# A minibinder against an allene oxide cyclase barrel-like domain-containing protein from Flavobacteriaceae

Target sequence: MKTKTTLLVAIIAVLFSCSPEHNESNMDSLVLDREGETSGDPVTLYQTDLMAGQNILMGYVRVDLVNGEIVVTYQSDGDWVIEETHLFIGELNQLPTNNGGNPKIGQFPYIGTHPAGTTTVAYTGQSMLTGQCVYVAAHAVVTNTISGQSETAWGAGVPIGGNSWAMMFEVCN

Starting binder sequence: QKPKIYVFVFNDDDDGDKILLSTFLKYYKKLLKNGTEEDILSFLKQFSVILEEYLKQKKKKKQ

In silico complex, binder last:
Amino acid sequence: MKTKTTLLVAIIAVLFSCSPEHNESNMDSLVLDREGETSGDPVTLYQTDLMAGQNILMGYVRVDLVNGEIVVTYQSDGDWVIEETHLFIGELNQLPTNNGGNPKIGQFPYIGTHPAGTTTVAYTGQSMLTGQCVYVAAHAVVTNTISGQSETAWGAGVPIGGNSWAMMFEVCN
Amino acid sequence: QKPKIYVFVFNDDDDGDKILLSTFLKYYKKLLKNGTEEDILSFLKQFSVILEEYLKQKKKKKQ
Repeated sequence: MKTKTTLLVAIIAVLFSCSPEHNESNMDSLVLDREGETSGDPVTLYQTDLMAGQNILMGYVRVDLVNGEIVVTYQSDGDWVIEETHLFIGELNQLPTNNGGNPKIGQFPYIGTHPAGTTTVAYTGQSMLTGQCVYVAAHAVVTNTISGQSETAWGAGVPIGGNSWAMMFEVCN
Repeated sequence: QKPKIYVFVFNDDDDGDKILLSTFLKYYKKLLKNGTEEDILSFLKQFSVILEEYLKQKKKKKQ
């Protein structure tokens, strides 16, 4: 039954009626045709592994640029669901840490608890200027649906420091 | 000032349509009340990226 898919397509058409754009679609590609000289095509700036419990590859974290704003996506691959996310985006000196250098995830600016079964979480709306670089510290609480194992996960990068295995990565536009 | 941050969530099972639509309507209603035209256009562009990815994943699952 294609009724649900037809409804979603109709929603897209209504939403695009607010902008006088070309109605050109490329369903085989994530790269959409541009309208005028305005950038609308997503560009992946960075992608890294999402690691649970230090050693378990359970998905990825991807940073895409869309019209001067980034989209940070946590994606589970396989039997893992995402219960919570704590996301920092900013300059290194803004990263909340305790005196031992361990990240204070409860003070990260973007925090969510998510519905049961969530496999994708995308944070949108953060501006990023041409030539700008930021650090991203992407934390999640994840659960394996087969074993029931619950773990802390981090987007792979360089160590934040302290006595934890927490990681961060730099993204430049 | 920080830009407005939106959080989209979904899964790859049969409830994904409902979850994504519910999230969209929540933000869109707020934007119609309190947002500028620029805010609405930015949100719609970002949502279109999310929706395309969701539809792509849904097609793969249904095959």

Binding was never measured, and every structure and outcome described here is a computational prediction.

## The binder's strand and helices

The first candidate combined Val9→Leu in the binder's strand with Ser42→Leu in its second helix, and ranked lower than the starting design. Val9 had rested against the target's His114, Pro115, Thr118 and Val121, while Ser42 had formed a hydrogen bond to the target's Glu69. Leucine adds bulk at the first site and cannot make that bond at the second. The variant could not be placed reliably on the target, and either replacement might have been responsible.

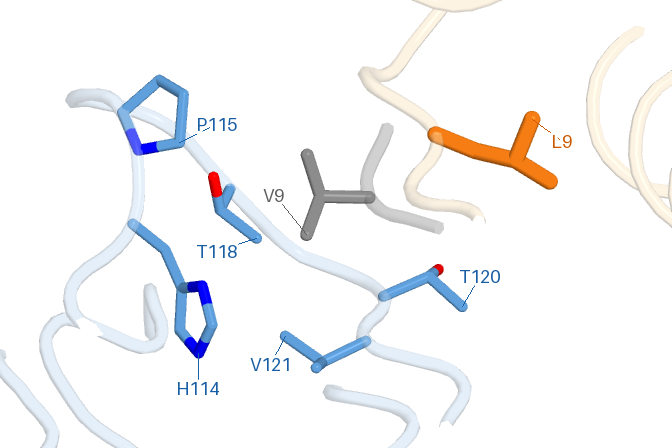
Val9→Leu laid onto the earlier pose near His114, Pro115 and Val121, with the old side chain gray, the new one orange and target residues blue. These views use one predicted model apiece and draw its polar contacts as dashes; the text goes by what most predictions agree on, which may be fewer bonds.

Leu55→Lys, in the second helix, left the ranking essentially unchanged. The leucine had no consistent partner on the target, whereas the lysine touched the target's Met27 in a shifted pose. This contact brought no evident benefit, and the starting design remained the current lead.

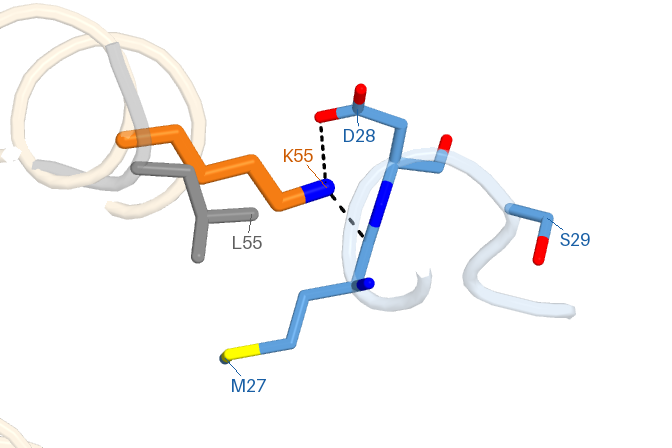
Leu55→Lys near the target's Met27, Asp28 and Ser29, with the old binder laid onto the new pose.

Val9→Leu on its own was predicted to impair binding. No dependable pose was found, so this replacement was harmful even with Ser42 intact. The space beside the target's His114 and Val121 may have been too tight for the longer side chain.

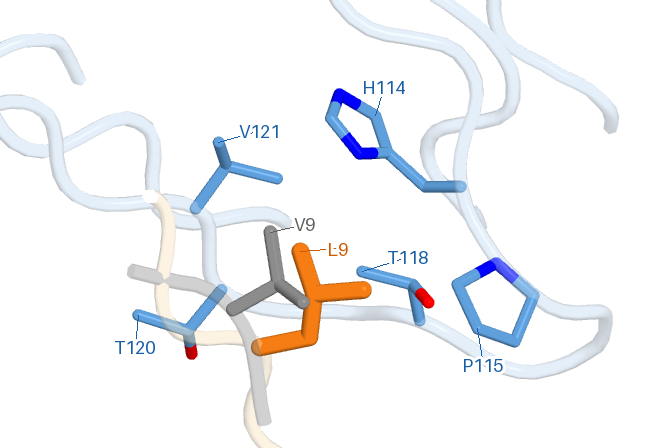
Val9→Leu beside the target's His114, Pro115, Thr118 and Val121.

With Phe24→Leu and Leu44→Asp together, predicted affinity was lower. The original residues, one in each binder helix, had both contacted the target's Leu15, and the variant's placement was uncertain. Shrinking one hydrophobic side chain and putting a charge in place of the other probably weakened this nonpolar patch, although their effects could not be separated.

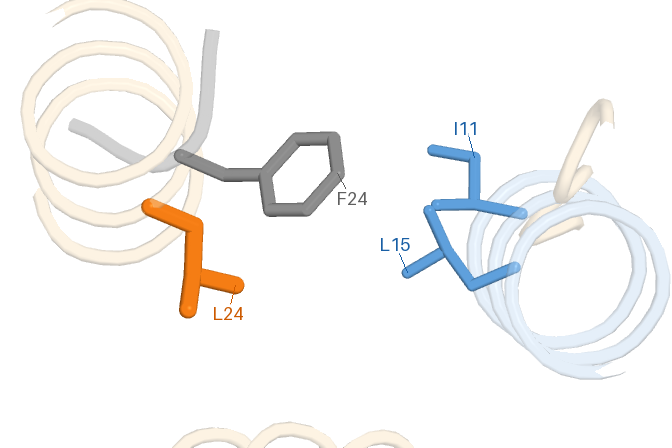
Phe24→Leu laid onto the earlier pose near the target's Ile11 and Leu15.

## The paired strands

The candidate carrying Val9→Ala ranked far higher and became the current lead. Of valine's partners on the target, alanine kept only His114, and the binder's Phe10 lost one of its backbone hydrogen bonds to Thr119. In the second helix, however, Gln46 gained side-chain packing with the target's Glu69 and Val71, and Val49 reached Asp64. Taken with the leucine result, this suggested that a small residue at position 9 let the whole binder settle more closely against the target.

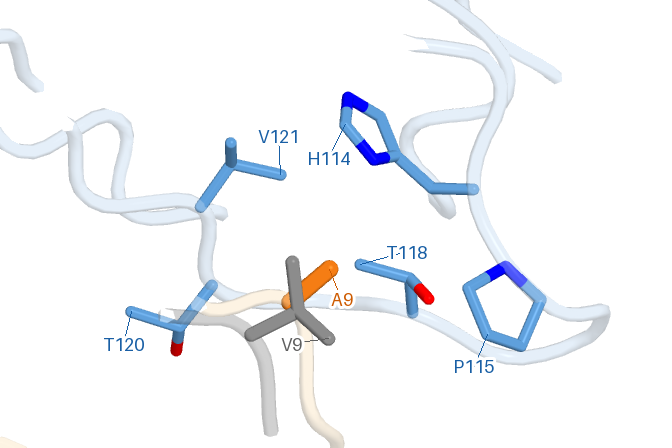
Val9→Ala beside the target's His114, Pro115, Thr118 and Val121.

Phe10→Val with Asn11→Arg, at the end of the binder's strand, ranked far lower. Valine preserved the backbone hydrogen bonds to the target's Thr119 and Thr120. Arginine, replacing an asparagine that only grazed the target, bonded to the backbone of Ala116 and lay against Gly117. Meanwhile the binder's Lys45, Val49 and Ile50 lost contact with Asn67, Val71 and Thr124, respectively. Local gains thus appeared to come at the helix's expense, though neither replacement could be singled out.

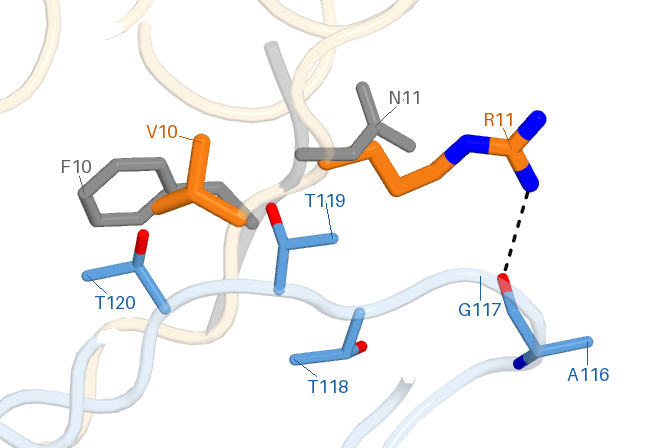
Phe10→Val and Asn11→Arg beside the target's Ala116, Gly117, Thr119 and Thr120.

## The second helix and the target's sheet

Val49→Ala was predicted to impair binding severely. Valine had sat among the target's Pro42, Asp64, Val66 and Val71, of which alanine reached only Val66. The pose shifted, the binder's Gln46 lost packing with Glu69 and Val71, and its Glu53 lost a hydrogen bond to Tyr60. The branched side chain probably seated the helix by filling a largely hydrophobic patch.

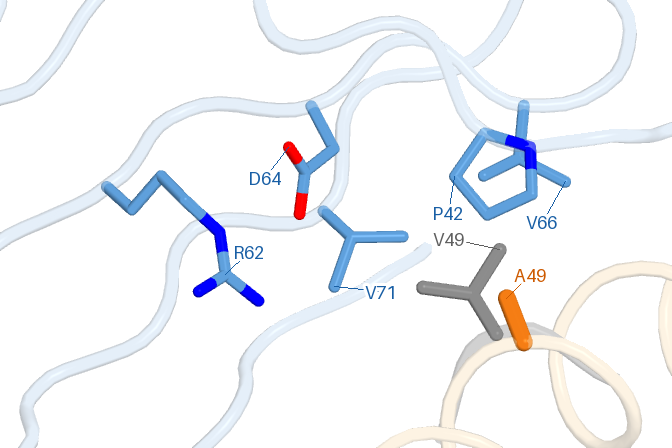
Val49→Ala among the target's Pro42, Asp64, Val66 and Val71.

Farther along the helix, Gln57→Glu lowered the predicted affinity. Both residues lay against the target's Gln75, but glutamate brought a negative charge close to Asp77, making repulsion a likely cause. The binder's Val49 also lost touch with the target's Val71.

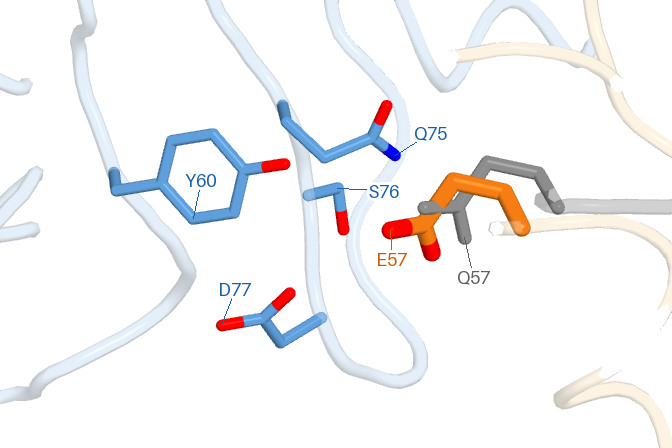
Gln57→Glu near the target's Gln75 and Asp77.

A candidate pairing Phe8→Tyr with Gln46→Arg ranked far below the current lead. Phe8 had made backbone hydrogen bonding to the target's Ala122 and leaned on Thr124. Gln46 had contacted Val66, Val71 and Thr124, with hydrogen bonds to Glu69 and the Gly125 backbone. Both replacements added bulk around Thr124 and might have crowded it, but without a reliable pose the cause remained open.

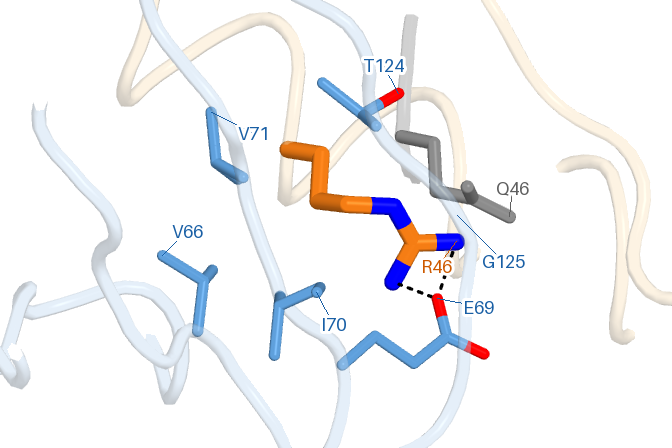
Gln46→Arg near the target's Val66, Glu69, Val71 and Thr124.

Predicted affinity was much lower for Leu51→Gln. The leucine had only brushed the target's Ile12, so direct contacts did not explain why the variant lacked a credible pose. One possibility was that a hydrophobic residue here supported the binder's own fold.

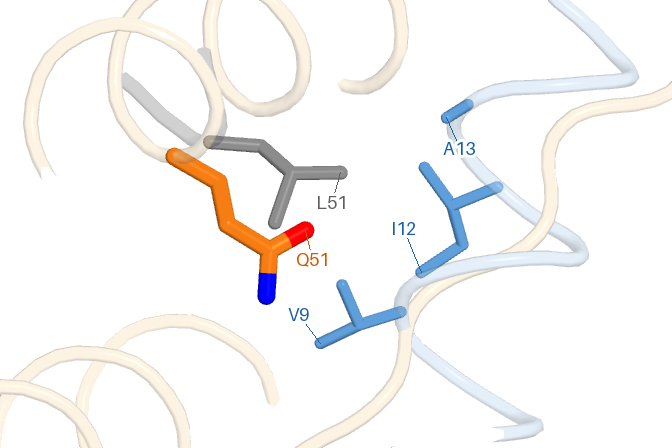
Leu51→Gln laid onto the earlier pose near the target's Val9, Ile12 and Ala13.

Gln46→His with Leu51→Asp also ranked far lower, with no trustworthy placement. A rigid ring replaced the glutamine that had bonded to the target's Glu69 and Gly125, and a charge replaced the leucine near Ile12. Since a polar residue at position 51 had already been damaging alone, the result said little about histidine.

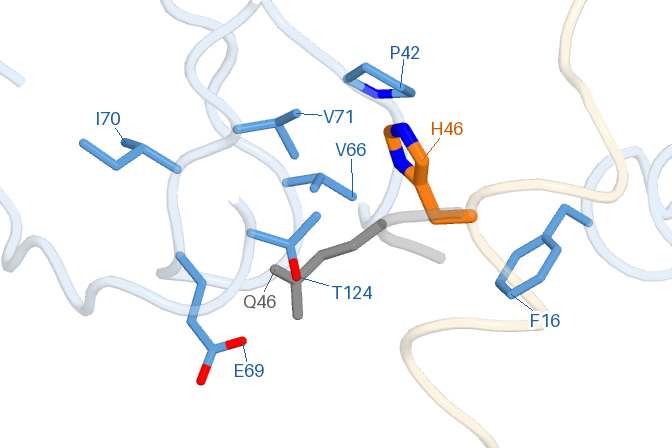
Gln46→His laid onto the earlier pose near the target's Val66, Glu69, Val71 and Thr124.

## Around the target's Thr124

Phe8→Ile, in the binder's strand, was predicted to impair binding greatly, and the complex could not be modelled with certainty. Isoleucine suits strands and could in principle have kept the backbone pairing with the target's Ala122. The loss therefore pointed to the phenyl ring, whose flat surface may have been needed against Thr124 or within the binder itself.

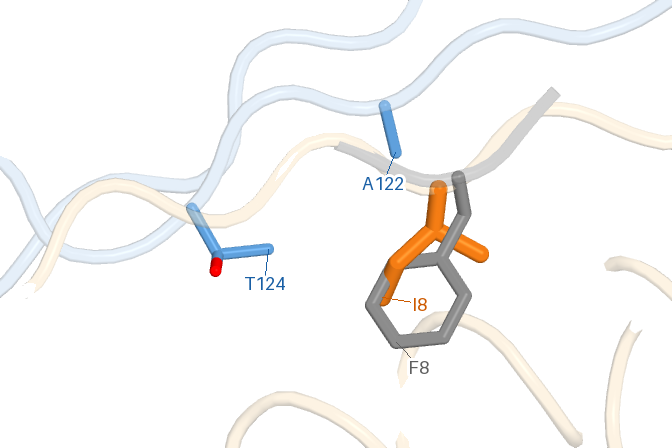
Phe8→Ile beside the target's Ala122 and Thr124.

Combining Ile5→Arg, just before the strand, with Gln46→Asn gave a much lower predicted affinity. Arginine stayed against the target's Tyr110 and bonded to the Pro109 backbone, but gave up isoleucine's contacts with Gly125 and Gln126. Asparagine retained the bond to Glu69 while losing Val66 and the bond to Gly125. The binder's Phe8 and Ile50 also came away from Thr124, and Val49 from Val71, suggesting a general loosening that could not be assigned to one replacement.

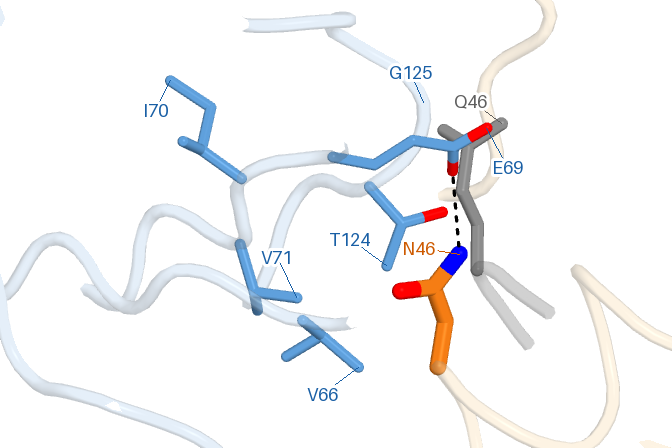
Gln46→Asn near the target's Val66, Glu69, Thr124 and Gly125.

Phe8→Tyr together with Ala9→Gly ranked far lower and yielded no convincing pose. Tyrosine added a hydroxyl to the ring that had met the target's Thr124, while glycine removed the methyl group that had touched His114. Glycine also tends to destabilize strands, so either replacement could have disturbed the pairing.

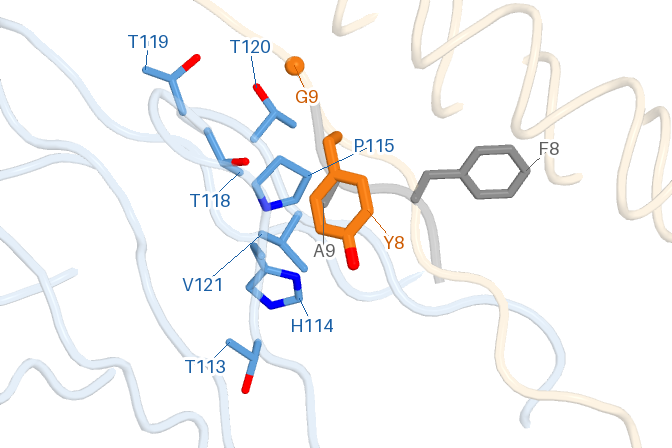
Phe8→Tyr and Ala9→Gly laid onto the earlier pose near the target's His114, Thr120 and Val121.

## The margins of the interface

Asp17→Glu, in the binder's first helix, was predicted to improve binding, and this candidate became the current lead. Aspartate had made only glancing contact with the target's Thr5, and glutamate was similarly marginal near Lys4 and Leu7. Elsewhere, the binder's Glu53 gained contact with Thr73. These changes hardly explained the gain, although glutamate's greater preference for helices might have contributed.

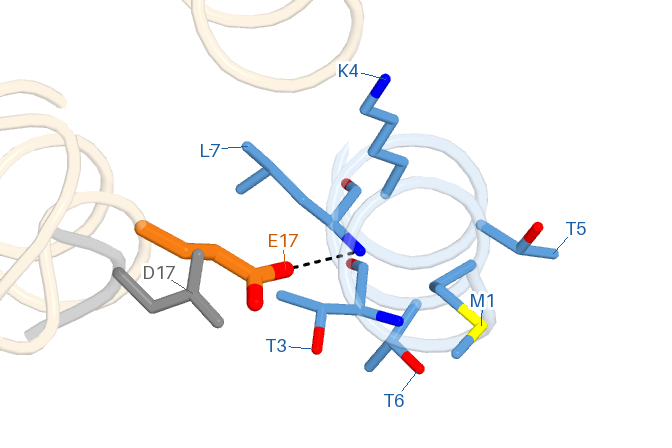
Asp17→Glu near the target's Lys4, Thr5 and Leu7.

Leu41→Glu with Gln46→Ser, both in the second helix, ranked higher and was carried forward as the current lead. Position 41 stayed peripheral, moving from the edge of the target's Leu30 to that of Asn67. Serine kept only Thr124 among glutamine's partners, and the binder's Ser42 switched its hydrogen bond from Glu69 to Asn67. Gln46's hydrogen bonds were evidently dispensable in this combination. A smaller residue at 46 or a more polar one at 41 might have helped, but neither was tested alone.

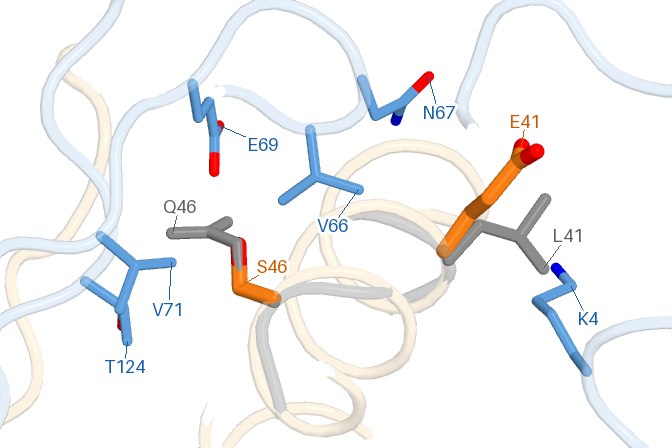
Gln46→Ser and Leu41→Glu near the target's Asn67, Glu69 and Thr124, with the old binder laid onto the new pose.

Lys4→Phe, in the loop preceding the binder's strand, ranked lower. Lysine had only skimmed the target's Thr124 and Gly125. Phenylalanine nestled among residues including Ile70, Val72, Leu87, Ile89, Tyr110 and Tyr123, and formed backbone hydrogen bonds to Tyr110 and Gln126. Despite these and further gains, the binder's Ile5 lost contact with Gln126, Val49 with Val71, and Glu53 with Thr73. Accommodating the ring may have disturbed the established interface more than the new packing could repay.

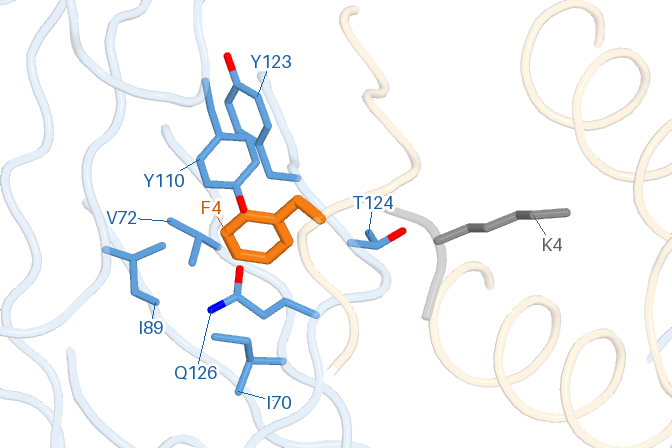
Lys4→Phe among the target's Ile70, Val72, Ile89, Tyr110 and Tyr123, with the old binder laid onto the new pose.

## What the predictions favored

The best design carried Val9→Ala, Asp17→Glu, Leu41→Glu and Gln46→Ser. It ranked far higher than the starting design, and its interface was predicted with confidence.

Final binder sequence: QKPKIYVFAFNDDDDGEKILLSTFLKYYKKLLKNGTEEDIESFLKSFSVILEEYLKQKKKKKQ

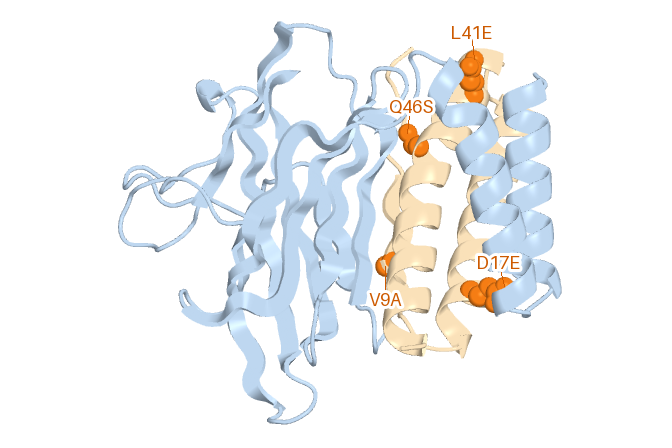
The whole final complex, with the target pale blue, the binder pale orange and side chains that differ from the start as orange spheres.

The predictions favored a binder strand whose Tyr6, Phe8 and Phe10 paired through the backbone with the target's Thr124, Ala122 and Thr119–Thr120, while hydrophobic Ile5 and Val7 met Tyr110 and Tyr123. Position 8 did best as phenylalanine, and position 9, beside His114, as a small alanine.

In the second helix, the predictions favored valine at 49 over the target's Pro42, Val66 and Val71, and leucine at 51 despite its minimal contact. Ile50 covered Ala122 and Thr124. Beyond these, polar residues matched the target's surface: Glu53 formed a salt bridge with Arg62 and a hydrogen bond with Tyr60, neutral Gln57 lay against Gln75, and Lys60 paired with Asp77. Glutamate was preferred at 17, and serine at 46 together with glutamate at 41.

The predictions argued against extra bulk at 9, isoleucine at 8, alanine at 49, a polar residue at 51 and a negative charge near the target's Asp77. New contacts at the margins, such as those of phenylalanine at 4, were not favored when they came with a looser fit between the helix and the target's sheet.